Designing a minibinder against a Knr4/Smi1-like domain

The site on this Knr4/Smi1-like domain-containing protein from Bacilli poses a problem of mixed chemistry. Aromatic rings lie among acidic side chains, polar loops and exposed backbone, so a binder must cover greasy surface without stranding groups that need hydrogen bonds. Every structure and binding outcome described here comes from computation, with no experiment behind it.

Target sequence: MNNINGFGYVSDVDILSLEEKFDIVFPDDYKEFLENYNGGLPKKNYLITHLANTGEEIVLGSLLGISENENFDLGTWFFEYEDELPPSSFIIGTEYNSGLFIMITIGDEKGVYFWDDAQELEGSSDEENVYWVADTFNGFLKSFTIKD

Starting binder, 72 residues: MRKTLKEFMKFMREISKEATLEDKREIFYFVLLNNEAKEGVREIKDDPDLSPAEKLELVKEFIKEEKERLSQ

Backbone model:
């Protein structure tokens, strides 16, 4: 959390409105993040996590929020990608290559995943383009370390 | 309403093997923090005669020129 410049605070009404538009109930830890930070950008340092099953290093680009800047807005990213997203999922953030962080909110697969759209272009294997990162949003945030 | 975010992320993928980490960081944030820059980048991205390396160098030059213009 100290490594992120948030976009500001949002109301419970704004969060509820977005949940209704997505037809998704946000996890409590994610709602707390939205209320306190409303998304955000990394400070000057690179924030990295690693995919457990491949060891690949992923650099955080942005965390989305409820924002007038469409490039960082949860709604804008969701509706641009909704025809490709897994059921009951939405985009919570980006790498600054082409990868996306998504959250699946229901079922045995609940958690935060990295979605690498490039593998669709090269291999056409749908099973290999979504990679587990963390079980919860707070677990996801804790997975990042600073790279100098 | 355009699907410009999806197209921009595809562009970042296209240049990724040519670009350094710092190049990618600079391009990503400059473009997403300056909505008017998206159109200049799109013109370069959509040019079918340019290689990924050529697109990277032209985008870097475009951003340099835009930073100079905005500092005036």
């Amino acid at each position: 959390m100290n490594n992120i410049n948030g976009f500001g605070y949002v109301s419970d009404v704004d969060i509820l409105s977005l949940e209704e538009k997505f037809d998704i109930v946000f996890p409590d830890d994610y709602k707390e993040f939205l209320e306190n930070y409303n998304g955000g950008l990394p400070k000057k340092n690179y924030l990295i996590t690693h995919l457990a099953n491949t060891g690949e290093e992923i650099v955080l680009g942005s965390l989305l929020g409820i924002s007038e800047n469409e490039n960082f807005d949860l709604g804008t990213w969701f509706f641009e990608y909704e025809d490709e997203l897994p059921p009951s999922s939405f985009i919570i953030g980006t790498e600054y290559n082409s990868g996306l962080f998504i959250m699946i909110t229901i079922g045995d697969e609940k958690g935060v995943y990295f979605w690498d759209d490039a593998q669709e272009l090269e291999g056409s294997s749908d099973e290999e383009n979504v990679y587990w990162v963390a079980d919860t949003f707070n677990g996801f945030l804790k997975s990042f370390t600073i790279k100098d | 309403m355009r699907k410009t975010l999806k197209e921009f992320m595809k562009f970042m993928r296209e240049i990724s093997k040519e670009a350094t980490l710092e190049d990618k960081r600079e391009i990503f944030y400059f473009v997403l923090l300056n909505n008017e820059a998206k159109e200049g980048v799109r013109e370069i991205k959509d040019d079918p005669d340019l290689s990924p390396a050529e697109k990277l160098e032209l985008v870097k030059e475009f951003i340099k020129e835009e930073k100079e213009r905005l500092s005036q």

The binder's first helix lies against the target's Trp77, Glu80 and Tyr81, its second crosses Tyr46, Tyr96 and Phe72, and its third meets the loop bearing Glu70 and Asn71. Each trial changes binder residues in the best design so far, called the reference, and is judged against it.

Trial 1, Lys24→Asp, is predicted to be severely damaging. In the reference, this second-helix lysine rests against the target's Tyr96 and Asn97 and hydrogen bonds to the latter. The variant cannot be placed reliably on the target. Aspartate is short, negative and unable to donate that bond, any of which could matter. The reference stays.

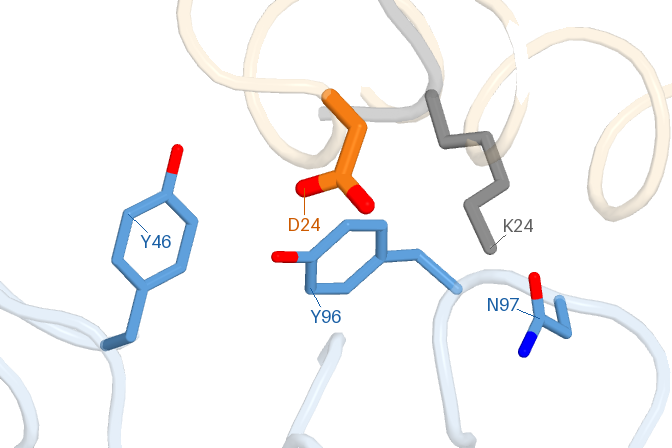
Lys24→Asp near target Tyr46, Tyr96 and Asn97, with the variant laid onto the earlier pose, the old side chain gray, the new one orange and target residues blue. In every panel, a dashed line is a polar contact in that particular model; the description keeps to bonds found in a majority of the models.

Trial 2 combines Arg13→Lys/Leu21→Gln/Lys24→His, and the predicted damage is again severe. The binder's Arg13 had touched target Ser98 and Ala118, Leu21 had covered Tyr46 and Tyr96, and Lys24 had bonded to Asn97. No dependable complex emerges, so the blame cannot be divided, and all three are dropped.

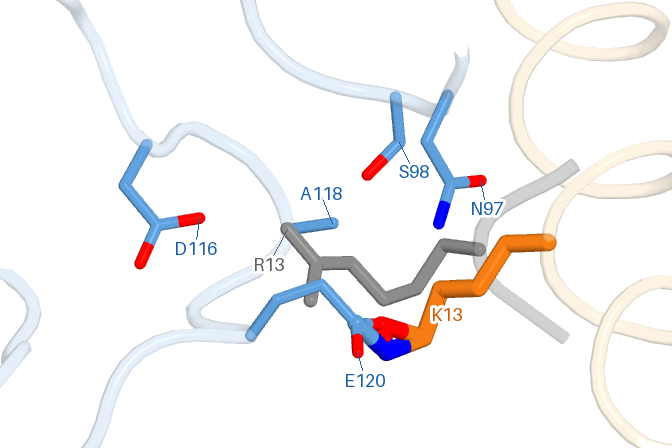
Arg13→Lys near target Asn97, Ser98, Ala118 and Glu120.

In trial 3, Leu33→Lys is predicted to be advantageous. Both side chains, late in the second helix, lie against the target's Phe72, and the binder's Asn35 gains a hydrogen bond to target Glu70. Lysine's carbon chain can cover a ring while its charged tip stays in water, which may suit this acidic target. The variant becomes the reference.

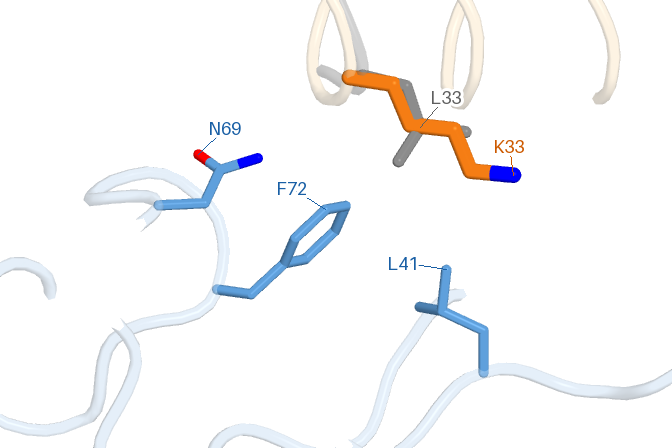
Leu33→Lys beside target Leu41, Asn69 and Phe72.

Trial 4, Lys3→His/Leu21→Met/Asn35→Tyr, is predicted to do heavy damage. Methionine extends the leucine's contact with target Tyr46 to Val59 and Tyr96. However, histidine gives up the lysine's hold on target Glu80 and its salt bridge to Asp83, while tyrosine merely grazes Glu70 where asparagine bonded to Glu70 and Asn71. The polar losses plausibly outweigh the added coverage, and nothing is kept.

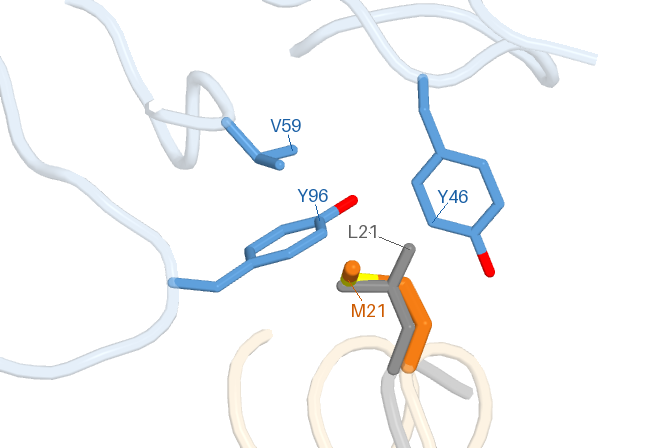
Leu21→Met among target Tyr46, Val59 and Tyr96.

For trial 5, Glu22→Leu/Phe28→Asn/Lys33→Val, the prediction is strongly damaging. The binder's Glu22 had only brushed target Tyr46, but Phe28 had covered Gly61 and Tyr96, and Lys33 had covered Phe72. The variant finds no convincing position and is discarded. Shrinking both covering side chains may leave the second helix poorly seated.

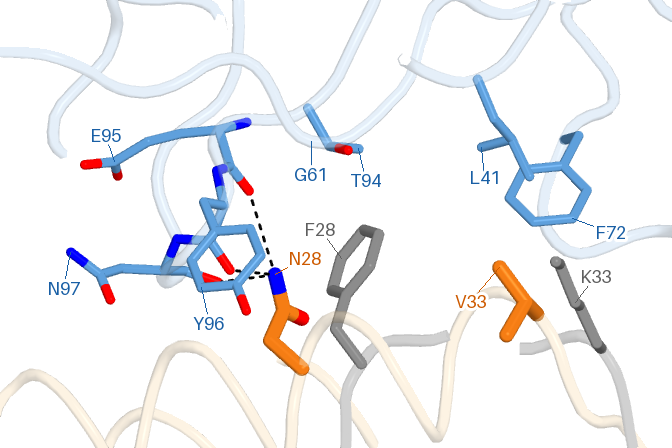
Phe28→Asn/Lys33→Val near target Gly61, Phe72, Thr94 and Tyr96.

Trial 6 makes Arg25→Val, which is predicted to be damaging. From the second helix, arginine touches the target's Lys44, Tyr46 and Tyr96 and hydrogen bonds to the backbone of Lys43. Valine retains only the tyrosine contacts. Its short, nonpolar side chain cannot offer a hydrogen bond, a likely cost, and arginine stays.

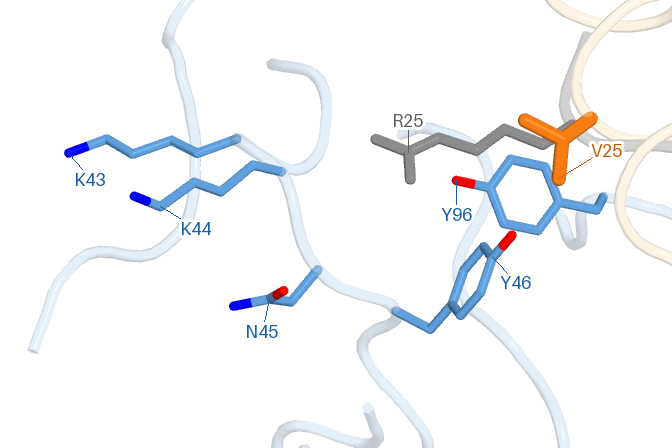
Arg25→Val near target Lys43, Lys44, Tyr46 and Tyr96.

Lys6→Tyr, in trial 7, is also predicted to be damaging. This first-helix position keeps its backbone bond to target Glu80 and its contact with Tyr81, but the salt bridge to Glu84 becomes an ordinary hydrogen bond. The binder's Lys3 also loses its bond to the Glu80 backbone. The acidic patch appears to prefer a positive partner, and the reference stands.

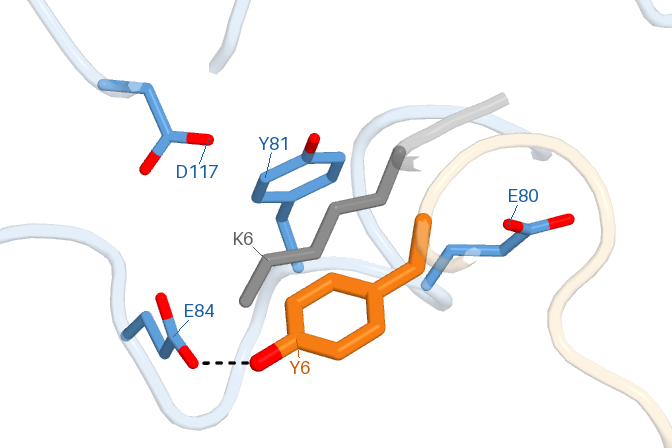
Lys6→Tyr beside target Glu80, Tyr81, Glu84 and Asp117.

Trial 8 brings Lys3→Tyr/Leu21→Met/Leu32→Ser and is predicted to be very damaging. Previously the binder's Lys3 paired with target Asp83, Leu21 touched Tyr46, and Leu32 nestled against Asn71 and Phe72. The new arrangement is too uncertain to read. Lost charge and lost hydrophobic bulk are both candidate causes, and the set is rejected.

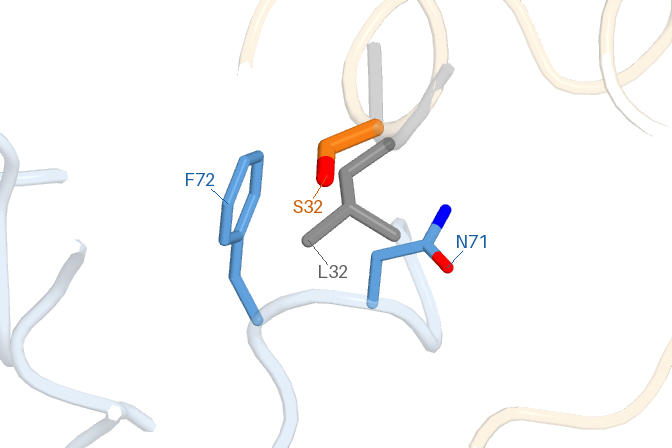
Leu32→Ser beside target Asn71 and Phe72.

With trial 9, Arg13→Gly, the predicted effect is advantageous. The first-helix arginine had bonded to the backbone of target Ala118 and Gln119, whereas glycine only skims Asn97, Ser98 and Glu120. Elsewhere, binder Met12 reaches target Tyr96, Leu21 reaches Lys147, and Arg25 bonds to Tyr46, although Lys24 loses some contact with Asn97. Removing a bulky side chain may let its neighbours settle better. This becomes the reference.

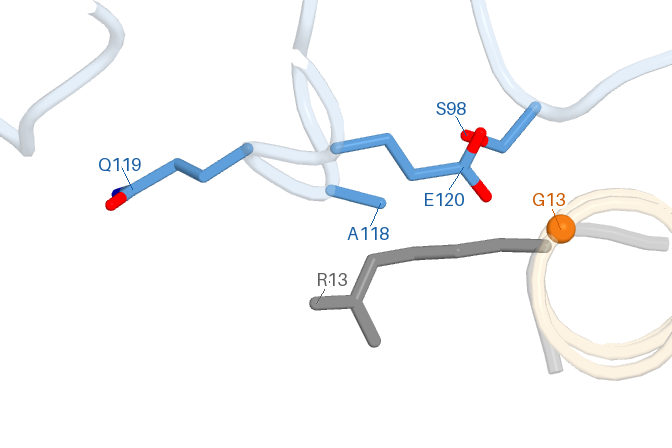
Arg13→Gly near target Ser98, Ala118, Gln119 and Glu120.

Trial 10, Lys3→Arg, is predicted to be tolerated, with no real gain. In the loop before the first helix, lysine bonds to the target's Glu80 backbone and pairs with Asp83, while arginine makes only glancing contact with Glu80. The contacts do not explain why this costs nothing, though the positive charge is preserved. Lysine remains.

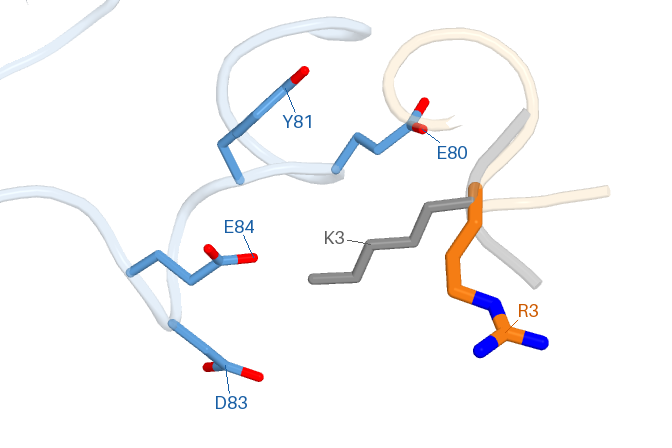
Lys3→Arg near target Glu80, Tyr81, Asp83 and Glu84.

Severe damage is the prediction for trial 11, Met12→Ser. The first-helix methionine lies across the target's Tyr96 and Asn97. Serine instead hydrogen bonds to Asn97, as does binder Ser16, but binder Leu21 leaves target Val59 and Lys147, and Lys3 loses Asp83. Exposed hydrogen bonds compete with water and probably repay little of the lost nonpolar cover. Methionine stays.

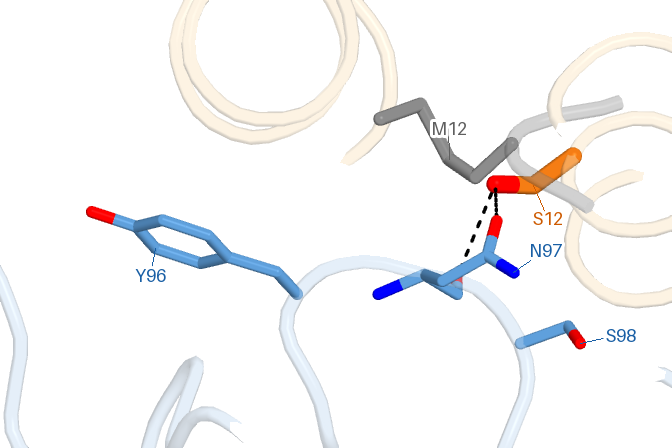
Met12→Ser beside target Tyr96, Asn97 and Ser98.

Trial 12, Leu5→Tyr/Lys6→Phe/Leu21→Lys, is predicted to be badly damaging. Binder Leu5 had fitted against target Asn71, Trp77 and Glu80, Lys6 had paired with Glu84 and Asp117, and Leu21 had covered Tyr46, Val59 and Tyr96. No trustworthy placement survives. Crowding, lost salt bridges and a charge on a greasy patch could each contribute, and none of the changes is retained.

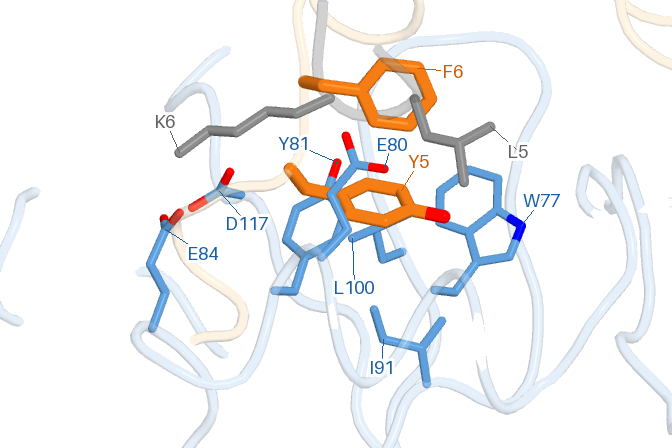
Leu5→Tyr/Lys6→Phe near target Trp77, Glu80, Tyr81, Glu84 and Asp117, with the variant laid onto the earlier pose.

In trial 13, Leu21→Asp/Phe28→Tyr/Leu32→Ala is predicted to be highly damaging. The new tyrosine keeps the contacts with target Gly61 and Tyr96 and adds hydrogen bonds to Ser62 and Thr94. Alanine retains the leucine's partners with less bulk. Aspartate, though, scarcely reaches the Tyr46 and Tyr96 that leucine covered, making it a reasonable but unproven suspect. The reference is unchanged.

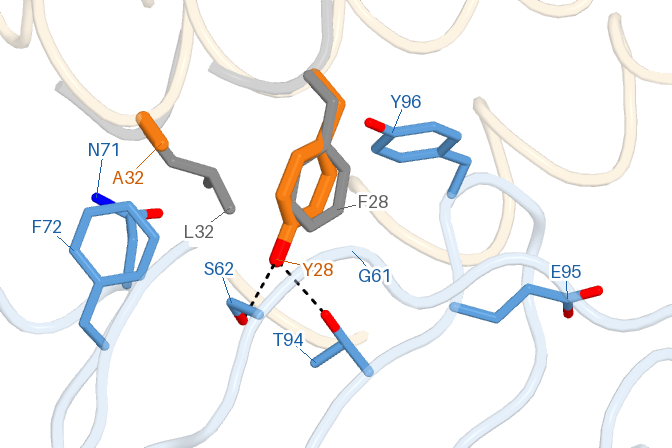
Phe28→Tyr/Leu32→Ala among target Gly61, Ser62, Asn71, Phe72, Thr94 and Tyr96.

Trial 14, Thr4→Pro/Phe28→His/Asn35→Pro, is predicted to be advantageous. Histidine keeps a ring against the target's Gly61 and Tyr96 and adds a hydrogen bond to Thr94. The prolines surrender hydrogen bonds, to target Glu80 at position 4 and to Glu70 and Asn71 at position 35, where proline now leans on Asn69 and Glu70. Both sit at helix beginnings, where their rigidity may help. No change can be credited alone, and all three enter the reference.

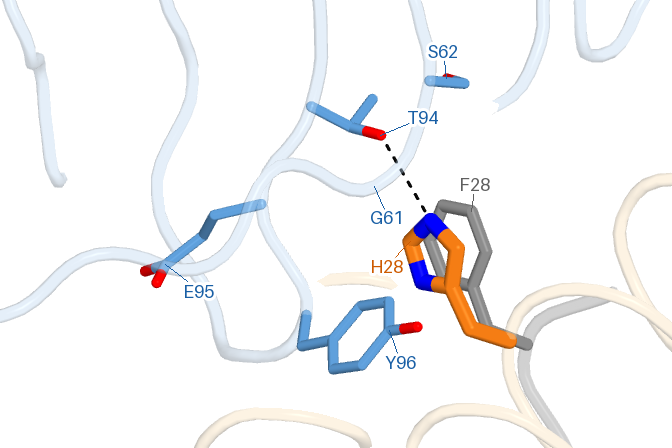
Phe28→His among target Gly61, Ser62, Thr94 and Tyr96.

Trial 15 tries Lys3→Arg on this new reference, and the predicted effect is neutral. Either side chain touches the target's Glu80 and forms salt bridges to Asp83 and Glu84. The two positive residues look interchangeable, and lysine is retained.

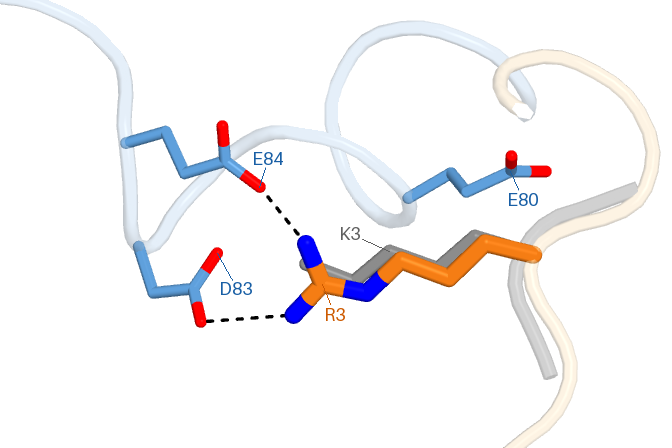
Lys3→Arg facing target Glu80, Asp83 and Glu84.

Trial 16, Lys3→Pro, is predicted to be damaging. Proline makes no lasting contact with the target, so the bridges to Asp83 and Glu84 disappear, and binder Lys6 loses its bridge to Asp117. Together with the arginine results, this suggests that the position needs a long, positive side chain. Proline is not adopted.

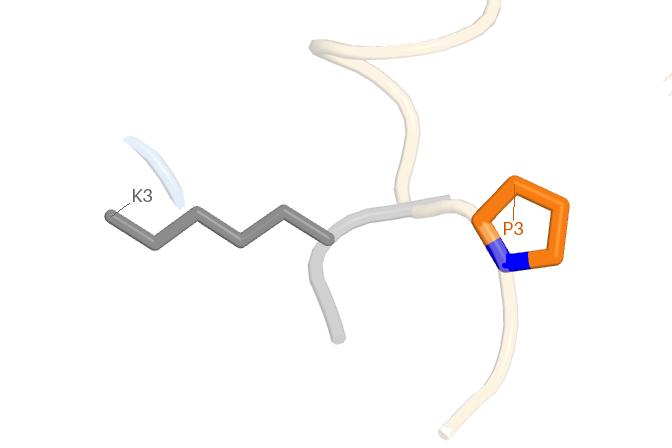
Lys3→Pro, with the old binder laid onto the new pose and no target residue close enough to draw.

Arg25→Gln, in trial 17, is predicted to be tolerated, leaving the design about level. Glutamine gives up the bonds to the backbone of target Lys43 and Lys44, but still covers Tyr46 and Tyr96 and hydrogen bonds to Tyr96. Compared with the earlier valine, it suggests that reach and a polar tip matter more here than charge. Arginine stays in the reference.

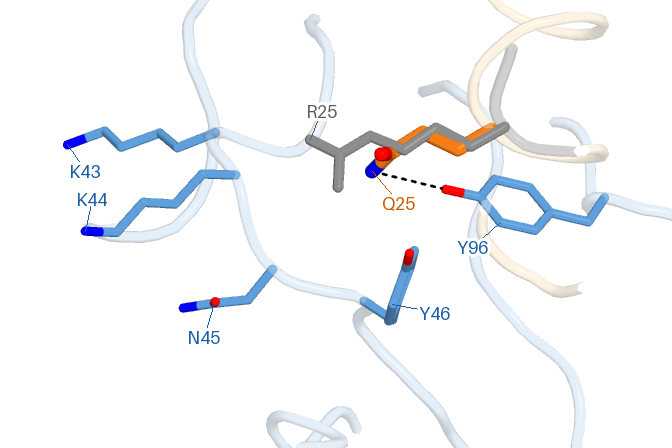
Arg25→Gln near target Lys43, Lys44, Tyr46 and Tyr96.

Trial 18 makes Leu5→Ala, a change predicted to be damaging. The first-helix leucine fills the space among target Asn71, Thr76, Trp77 and Glu80. Alanine keeps only the Trp77 contact and the backbone bond to Glu80, while binder Lys3 and Lys6 lose salt bridges. Leucine probably anchors this end of the helix and positions its charged neighbours, and it is kept.

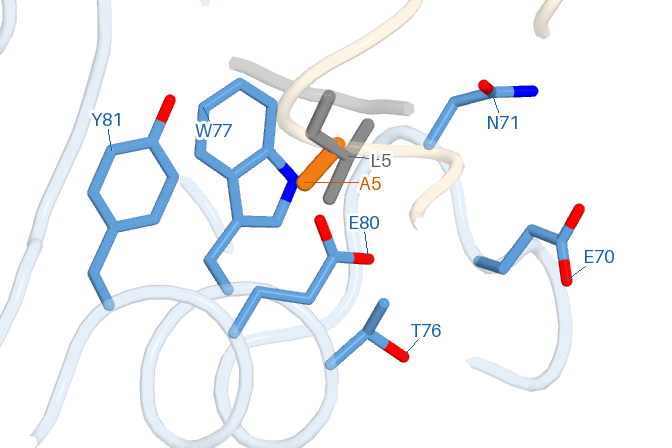
Leu5→Ala among target Asn71, Thr76, Trp77 and Glu80.

In trial 19, Glu18→Val/Tyr29→Glu/Leu32→Met is predicted to be advantageous. Position 18 has no persistent target contact either way. Glutamate abandons the tyrosine's contact with target Leu41 and its bond to the Gly61 backbone, only brushing Pro42 and Tyr96. Methionine preserves the leucine's contacts and extends to Trp77, while binder Met9 gains target Thr94 and Leu21 regains Val59. The longer reach of methionine is a plausible benefit, though it is not isolated. All three are carried forward.

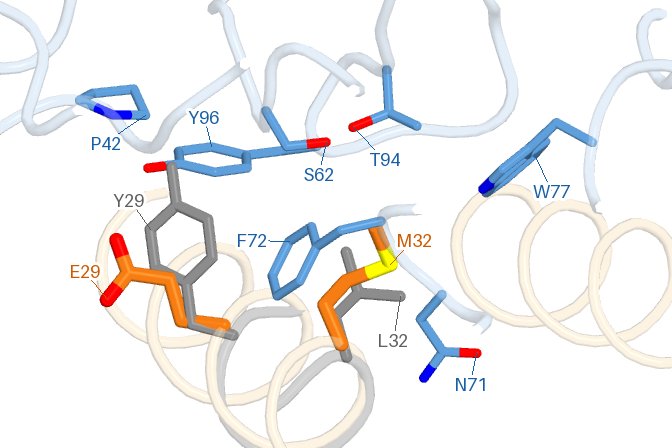
Tyr29→Glu/Leu32→Met near target Pro42, Asn71, Phe72, Trp77 and Tyr96.

That variant is the best overall, with a confidently modelled interface and much better predicted binding than the start. It carries Thr4→Pro/Arg13→Gly/Glu18→Val/Phe28→His/Tyr29→Glu/Leu32→Met/Leu33→Lys/Asn35→Pro.

Final binder: MRKPLKEFMKFMGEISKVATLEDKREIHEFVMKNPEAKEGVREIKDDPDLSPAEKLELVKEFIKEEKERLSQ

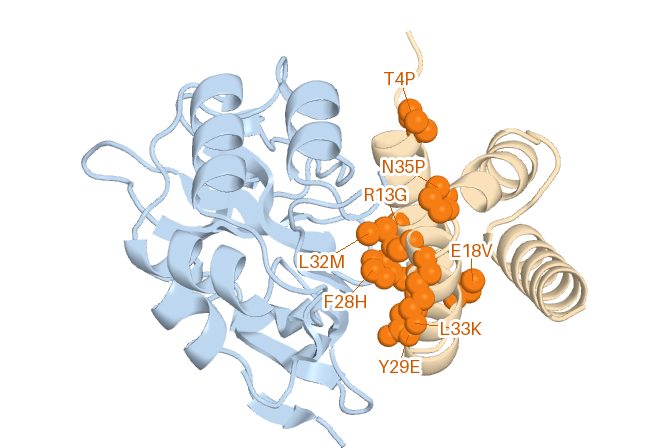
The whole final complex, with the target pale blue, the binder pale orange and side chains that differ from the start as orange spheres.

For this target, the predictions favor substantial nonpolar side chains bordered by positive charge. Binder Leu5, Met9 and Met32 gather around the target's Trp77, Met12 lies against Asn97, and Leu21 covers Tyr46, Val59 and Tyr96. Of these, only positions 5 and 12 are tested singly, and both fare worse with a small residue. The target's Asp83, Glu84 and Asp117 are best met by lysine or arginine at binder position 3 and lysine at 6.

Along the binder's second helix, the predictions favor long side chains with polar tips: lysine at 24 by target Asn97, arginine or glutamine at 25 over the tyrosines, and lysine at 33 against Phe72. A ring at 28 covers target Gly61 and Tyr96, with histidine supported only in combination, and glycine does better than arginine at 13. The changes to avoid are aspartate at 24, valine at 25, removing the positive charges at 3 and 6, and trading nonpolar cover at 12 for exposed hydrogen bonds.